Variants of a minibinder against a DUF4177 domain-containing protein

The target is a DUF4177 domain-containing protein.

Target sequence: MSMQINSIADFRAAVRNGPYAWPGGYPLYFVTSDGAALSFEAAKQERRNILESIRDKSNDGWRVVAVAINYEDSSLFCDHTGKRIASAYAEDDAQ

Starting binder sequence: SEAAMKAALMKEIRRLTRAIGAAARRQKGEIEDLGGEGAGDEDHEIYAQLSDLERRGIALRDEARRISYGEALSLYERFLRENREILERYVFQ

Predicted structure:
């Protein structure tokens, strides 16, 4: 499941709702217009870059366009921090 | 595999493009903090250079996506070499 982010308000709401989709507590991540995955940690650290890119409809790689659940990808990494993004179902394989 | 190498290269190019964009935004913010009129010609020239670099970085990313790994690597290495000073001074801090 993914939800579109079409505005600054959408992005702020997604950050405010936190890194898990409820019900179920499924871990979430952001997707940029150029296809990168960003963790909630990266999105909070770089909030200004993301907000301005959304406002300006920029193609610089900061414009978040969706929030999605990581169901089973044990090898999903934040494009910015390099840290792994948790999965709902594949954590038994994680070290 | 060549596909895995291309994916890793594209990740690095995307990171570079984001870093350039962030640097341009920082420079714009510094000019605004000085009240615009307090910023000198050099400050505005730096911003113009970073804005141009950003445009060229976006073009590099978009072209690299469409071509082979070897061609994309060549473009990326040339971009880094040709812009080494501005990247080292203002982007890679």
């Amino acid at each position: 499941m993914s939800m579109q982010i079409n505005s600054i308000a959408d992005f702020r709401a997604a950050v405010r709702n936190g890194p898990y989709a409820w019900p179920g507590g499924y871990p979430l991540y952001f997707v940029t217009s150029d296809g990168a995955a960003l963790s909630f940690e990266a999105a909070k650290q770089e909030r200004r870059n993301i907000l301005e890119s959304i406002r300006d409809k920029s193609n610089d790689g900061w414009r978040v366009v969706a929030v999605a659940i990581n169901y089973e990808d044990s090898s999903l990494f934040c494009d910015h921090t390099g840290k792994r993004i948790a999965s709902a179902y594949a954590e038994d394989d994680a070290q | 595999s060549e596909a895995a190498m291309k994916a890793a290269l594209m990740k690095e190019i995307r990171r570079l493009t984001r870093a350039i964009g962030a640097a341009a935004r920082r420079q714009k913010g510094e000019i605004e903090d000085l009240g615009g009129e307090g910023a000198g010609d050099e400050d505005h020239e730096i911003y113009a250079q970073l804005s141009d670099l950003e445009r060229r970085g976006i073009a590099l990313r978009d072209e690299a996506r469409r071509i082979s790994y070897g061609e994309a690597l060549s473009l990326y290495e040339r971009f880094l070499r040709e812009n080494r000073e501005i990247l080292e001074r203002y982007v890679f801090q």

All structures and outcomes described here are computed predictions, and none comes from an experiment.

The first candidate makes Arg18Glu + Glu32Arg in helix 1 of the starting binder, the initial baseline. Arg18 lies against the target's Gly61, Trp62 and Asp79, with a backbone hydrogen bond to Trp62, a salt bridge to Asp79 and a hydrogen bond to that aspartate's backbone. Glu32 has no lasting target contact. Predicted affinity is far lower, and the binder cannot be placed reliably. Repulsion between Glu18 and Asp79 is a likely cause, though the two mutations are not separated.

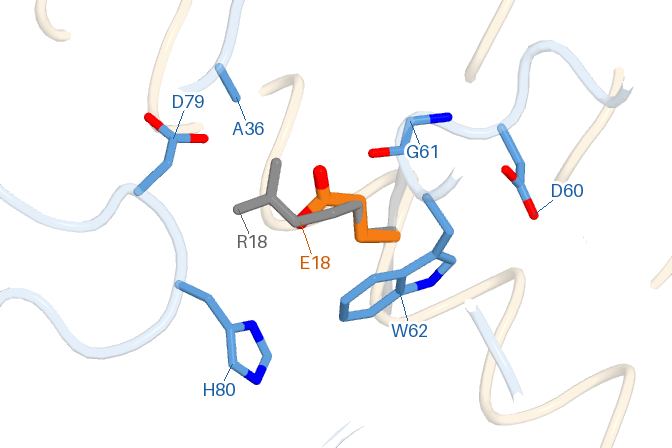
Arg18Glu overlaid on the baseline pose near Trp62 and Asp79, with the old side chain gray, the new one orange and target residues blue. Each close-up shows one of several predicted models, with close polar atoms joined by dashes; a bond that most other predictions lack is treated as absent in the text.

Thr17Met + Ile58Phe alters both interface helices. The binder's Thr17 rests against target Asp60, while Ile58, on helix 2, touches Asn59 and Asp60. The predicted effect is strongly negative. No dependable complex emerges, perhaps because one or both larger side chains crowd this target loop.

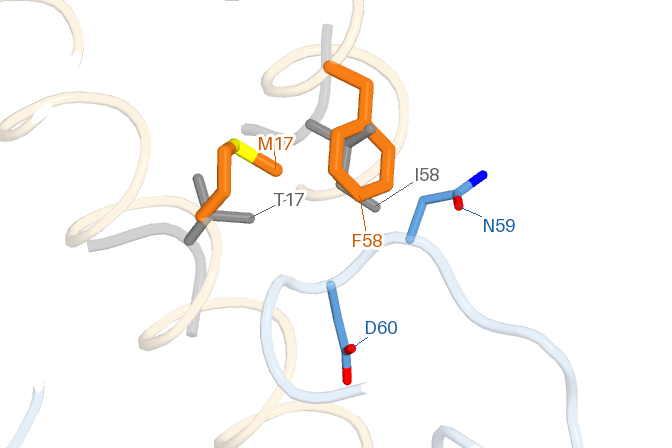
Thr17Met + Ile58Phe beside the target's Asn59 and Asp60.

Lys28Arg replaces a helix 1 lysine that has no steady partner on the target. This is expected to help, and the candidate becomes the baseline. Arg28 forms salt bridges with target Glu52 and Asp56, although it sits near the target's like-charged Arg55 and binder Lys11 loses its packing against Asp79. Arginine's longer reach and broad guanidinium group probably let it engage both carboxylates.

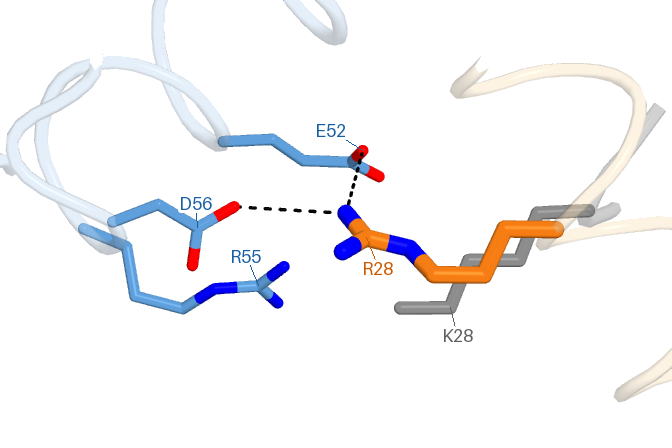
Lys28Arg with target residues Glu52, Arg55 and Asp56.

Arg18Tyr puts an aromatic ring in place of the arginine that contacts target Gly61, Trp62 and Asp79. It is expected to hurt badly, leaving the binding geometry uncertain. Tyrosine cannot form the salt bridge, and its rigid ring may fit poorly where a flexible chain lay.

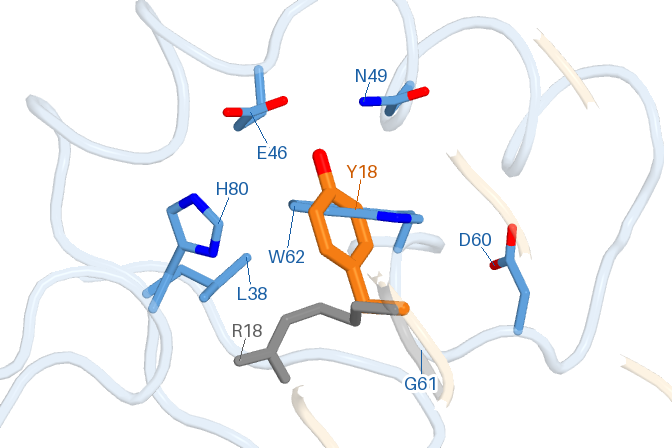
Arg18Tyr superimposed on the baseline pose, among target residues including Asn49, Trp62 and His80.

The next candidate is Arg15Ser + Arg61Tyr. Arg15, on helix 1, hydrogen-bonds to the backbone of target His80. Arg61, on helix 2, lies against target Asp34, pairs with its charge and hydrogen-bonds to the Asn59 backbone. Predicted affinity is much lower, with no convincing arrangement of the two chains. Losing the Asp34 salt bridge is a plausible cause, but either mutation could contribute.

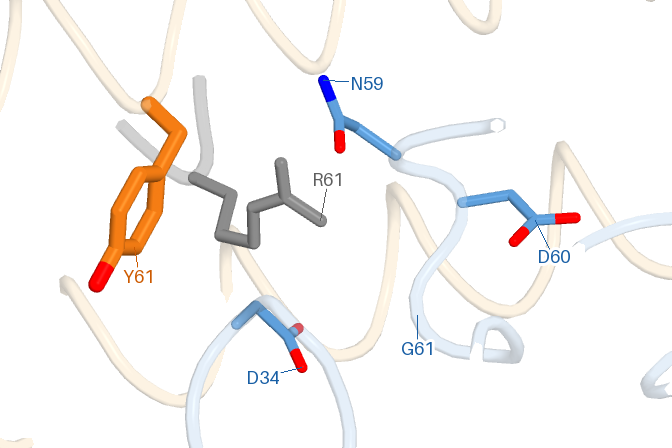
Arg61Tyr near the target's Asp34 and Asn59.

In Ala7Val + Thr17Val, both on helix 1, the original alanine has no regular target contact and the threonine touches target Asp60. Predicted affinity is essentially unchanged, so neither mutation is kept. Val7 also finds no partner, and Val17 still meets Asp60. Valine resembles threonine in shape, which suggests that the hydroxyl is dispensable.

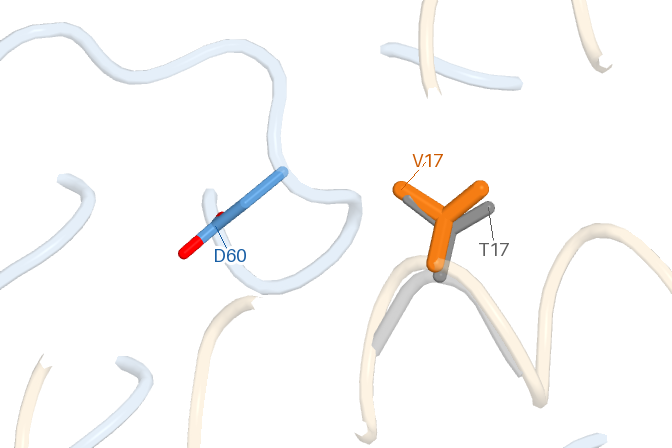
Thr17Val next to target Asp60.

Arg25Met + Arg28Ala changes two arginines a turn apart on helix 1. In the baseline, Arg25 leans on target Glu52 and Ser53 and forms salt bridges with Glu52, Asp56 and Asp60, while Arg28 pairs with Glu52 and Asp56. The predicted effect is sharply negative, and the binder has no well-defined position. Neutral side chains presumably leave this acidic patch without the countercharge it favors.

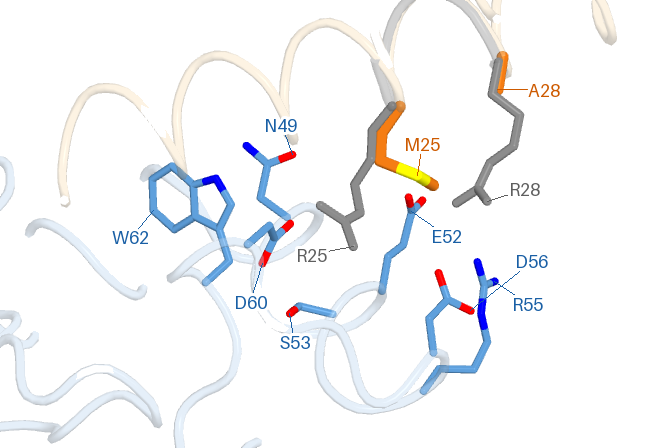
Arg25Met + Arg28Ala laid onto the baseline pose near target Glu52, Ser53, Asp56 and Asp60.

Lys11Val + Arg28His replaces a helix 1 lysine that only grazes target Phe77 and Asp79, along with the arginine bridging Glu52 and Asp56. Together they are expected to hurt greatly. No trustworthy complex is predicted. Histidine is shorter than arginine and mostly uncharged at neutral pH, so lost salt bridges are the likelier explanation, although a cost from Val11 cannot be excluded.

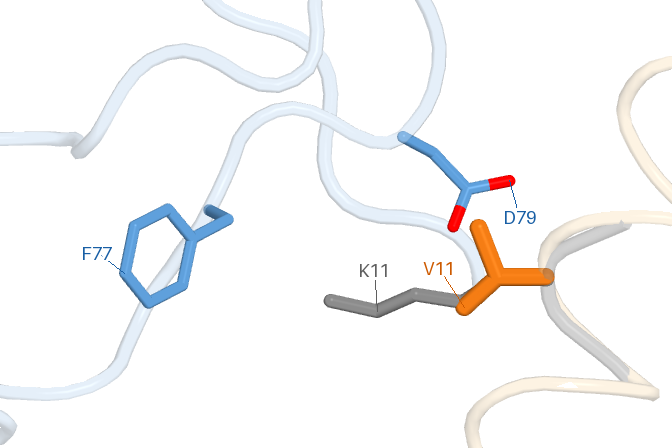
Lys11Val overlaid on the baseline pose beside target Phe77 and Asp79.

Arg18Lys + Ala22Thr exchanges the arginine at target Gly61, Trp62 and Asp79, plus an alanine one turn along that brushes target Asn49 and Trp62. Predicted affinity comes out far lower. Lys18 keeps the Gly61 and Trp62 contacts and the Asp79 salt bridge, but loses the packing against Asp79 and the hydrogen bond to its backbone. Thr22 hydrogen-bonds to Asn49 and Trp62, while binder Arg25 loses its bridge to Asp56. Positive charge alone may be insufficient at position 18, though the threonine may share responsibility.

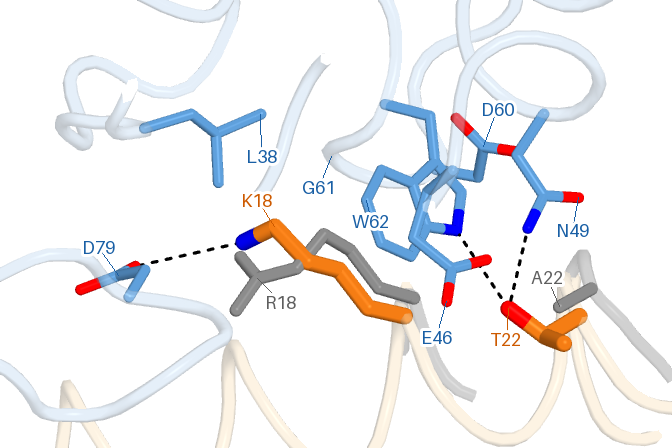
Arg18Lys + Ala22Thr with the target's Asn49, Gly61, Trp62 and Asp79.

Thr17Val + Glu30His revisits the threonine against target Asp60 and changes a helix 1 glutamate with no stable target contact. The predicted effect is positive, and both mutations enter the baseline. Val17 still touches Asp60 and His30 gains no partner, so the contacts do not explain the gain. Since the earlier Val17 candidate was neutral, removing a negative charge from a binder facing an acidic site may be what matters.

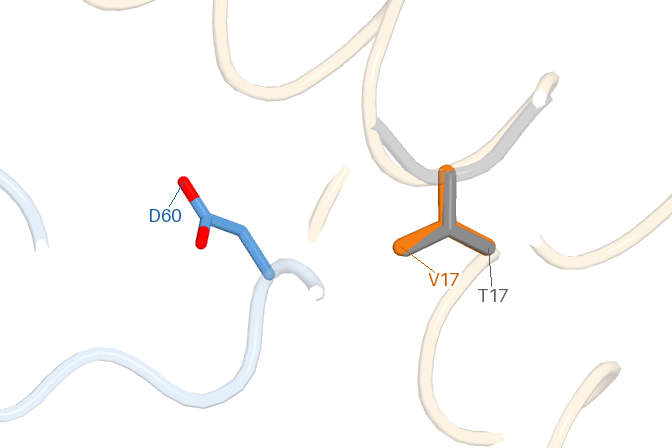
Thr17Val against the target's Asp60.

Next comes Arg15Phe + Glu54Leu. In this baseline Arg15 only skims target Asp79 and His80, and Glu54, on helix 2, sits close to the similarly charged target Asp60. Predicted affinity is higher, and the pair is carried forward. Phe15 settles against His80 and Leu54 against Asp60, while binder Arg18 gains packing and a hydrogen bond with His80. Relief of charge repulsion and added aromatic contact could each contribute.

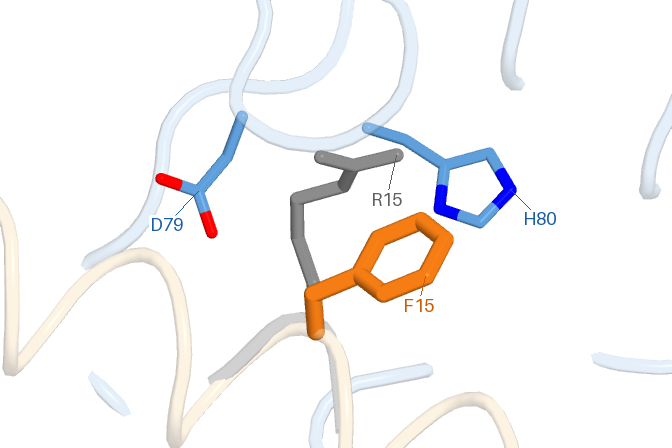
Arg15Phe beside target Asp79 and His80.

Arg14Tyr replaces a helix 1 arginine that forms a salt bridge with target Asp79. This single mutation has a large negative predicted effect. Tyr14 makes only glancing contact with target Asp34. Binder Lys11 switches from packing against Asp79 to a salt bridge with it, but Arg18 loses both its packing and its bridge there. Arg14 thus appears to support its neighbor's interactions as well as supplying charge.

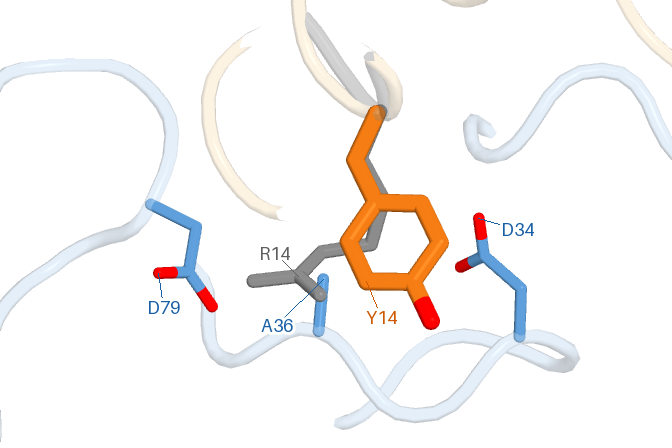
Arg14Tyr with target residues Asp34, Ala36 and Asp79.

Arg18Ala shortens the residue that now contacts target Gly61, Trp62, Asp79 and His80. Predicted affinity is much lower. Ala18 retains only the packing and backbone hydrogen bond with Trp62. Elsewhere, binder Arg14 gains contact with Asp34 and Ala36, and Arg25 with Asn49, while Lys11 loses its packing with Asp79 and Ile58 with Asp60. A methyl group presumably cannot span the target loops as arginine does.

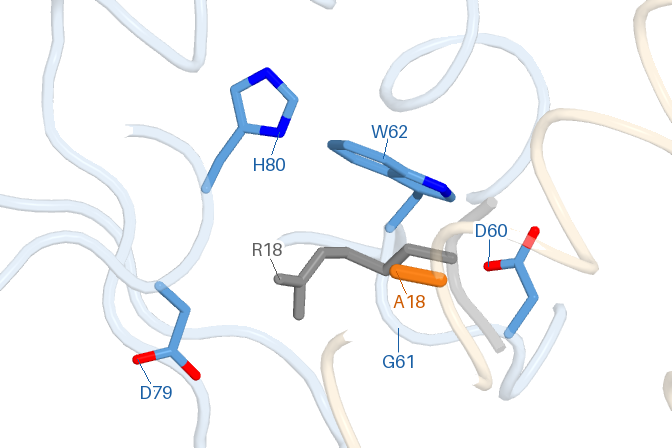
Arg18Ala near the target's Gly61, Trp62, Asp79 and His80.

Phe15Arg + Arg18Asn restores the starting residue where phenylalanine meets target His80, and again replaces the arginine reaching from Trp62 to Asp79 and His80. The pair is expected to hurt severely, and the binder's placement becomes uncertain. Short, neutral asparagine probably cannot reproduce arginine's bonds, and removing the phenyl ring may add to the cost.

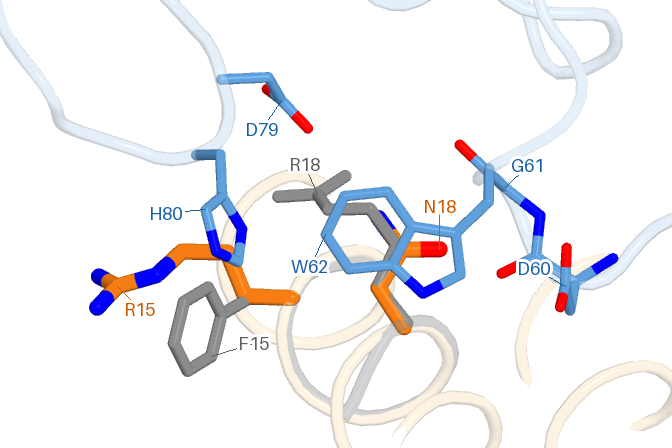
Phe15Arg + Arg18Asn superimposed on the baseline pose near target Trp62, Asp79 and His80.

Arg28Ala + Arg61Leu changes the arginine paired with target Glu52 and Asp56 and the one bonded to Asp34 and the Asn59 backbone. The predicted effect is heavily negative, with no reliable bound structure. Neither replacement can form salt bridges, so two separate anchors are probably lost, though their individual weights are unknown.

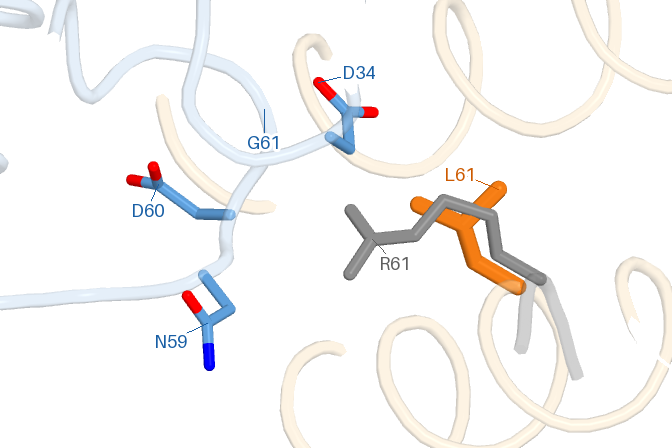
Arg61Leu beside target Asp34 and Asn59.

Phe15Tyr + Arg65Leu adds a hydroxyl to the ring against target His80 and replaces a helix 2 arginine that scarcely reaches target Asp34. Predicted affinity stays about level, and the baseline stands. Tyr15 still lies against His80, Leu65 has no persistent contact, and binder Ile58 loses its packing with Asp60. Either ring seems acceptable at position 15, and Arg65 looks peripheral.

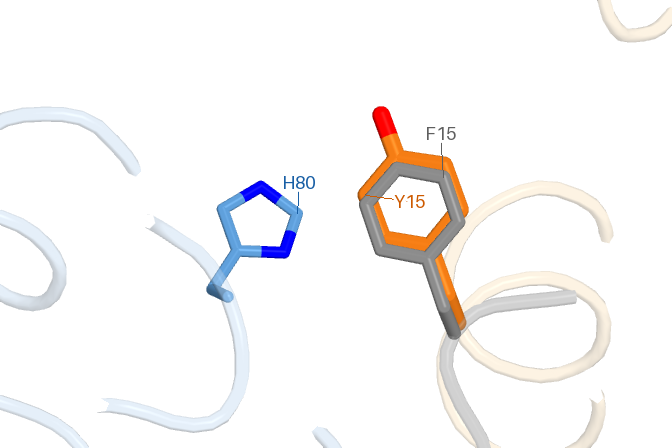
Phe15Tyr next to the target's His80.

The best design overall carries Arg15Phe + Thr17Val + Lys28Arg + Glu30His + Glu54Leu. Its predicted affinity is far higher than that of the starting binder, and its interface is modelled with confidence.

Final binder sequence: SEAAMKAALMKEIRFLVRAIGAAARRQRGHIEDLGGEGAGDEDHEIYAQLSDLLRRGIALRDEARRISYGEALSLYERFLRENREILERYVFQ

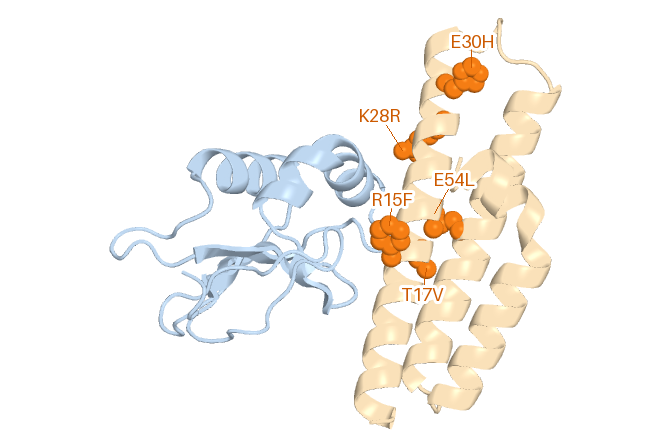
The whole final complex, with the target pale blue, the binder pale orange and side chains that differ from the start as orange spheres.

The predictions favor a binder that presents arginines to this target's acidic surface. The clearest cases are binder Arg14, at target Asp79, and Arg18, which spans Gly61, Trp62, Asp79 and His80. Every candidate lacking Arg18 has far lower predicted affinity, even the one with lysine. Binder Arg25 and Arg28 serve the patch around Glu52 and Asp56, with arginine preferred over lysine at 28, and Arg61 serves Asp34 and Asn59. The evidence for positions 25 and 61 comes only from paired mutations.

Around these charges, the predictions favor an aromatic ring at binder position 15 against target His80, and modestly sized side chains against Asp60: valine or threonine at 17, leucine at 54 and isoleucine at 58. They argue against neutralizing or reversing the anchoring arginines, placing an acidic side chain beside Asp60, or enlarging positions 17 and 58 together.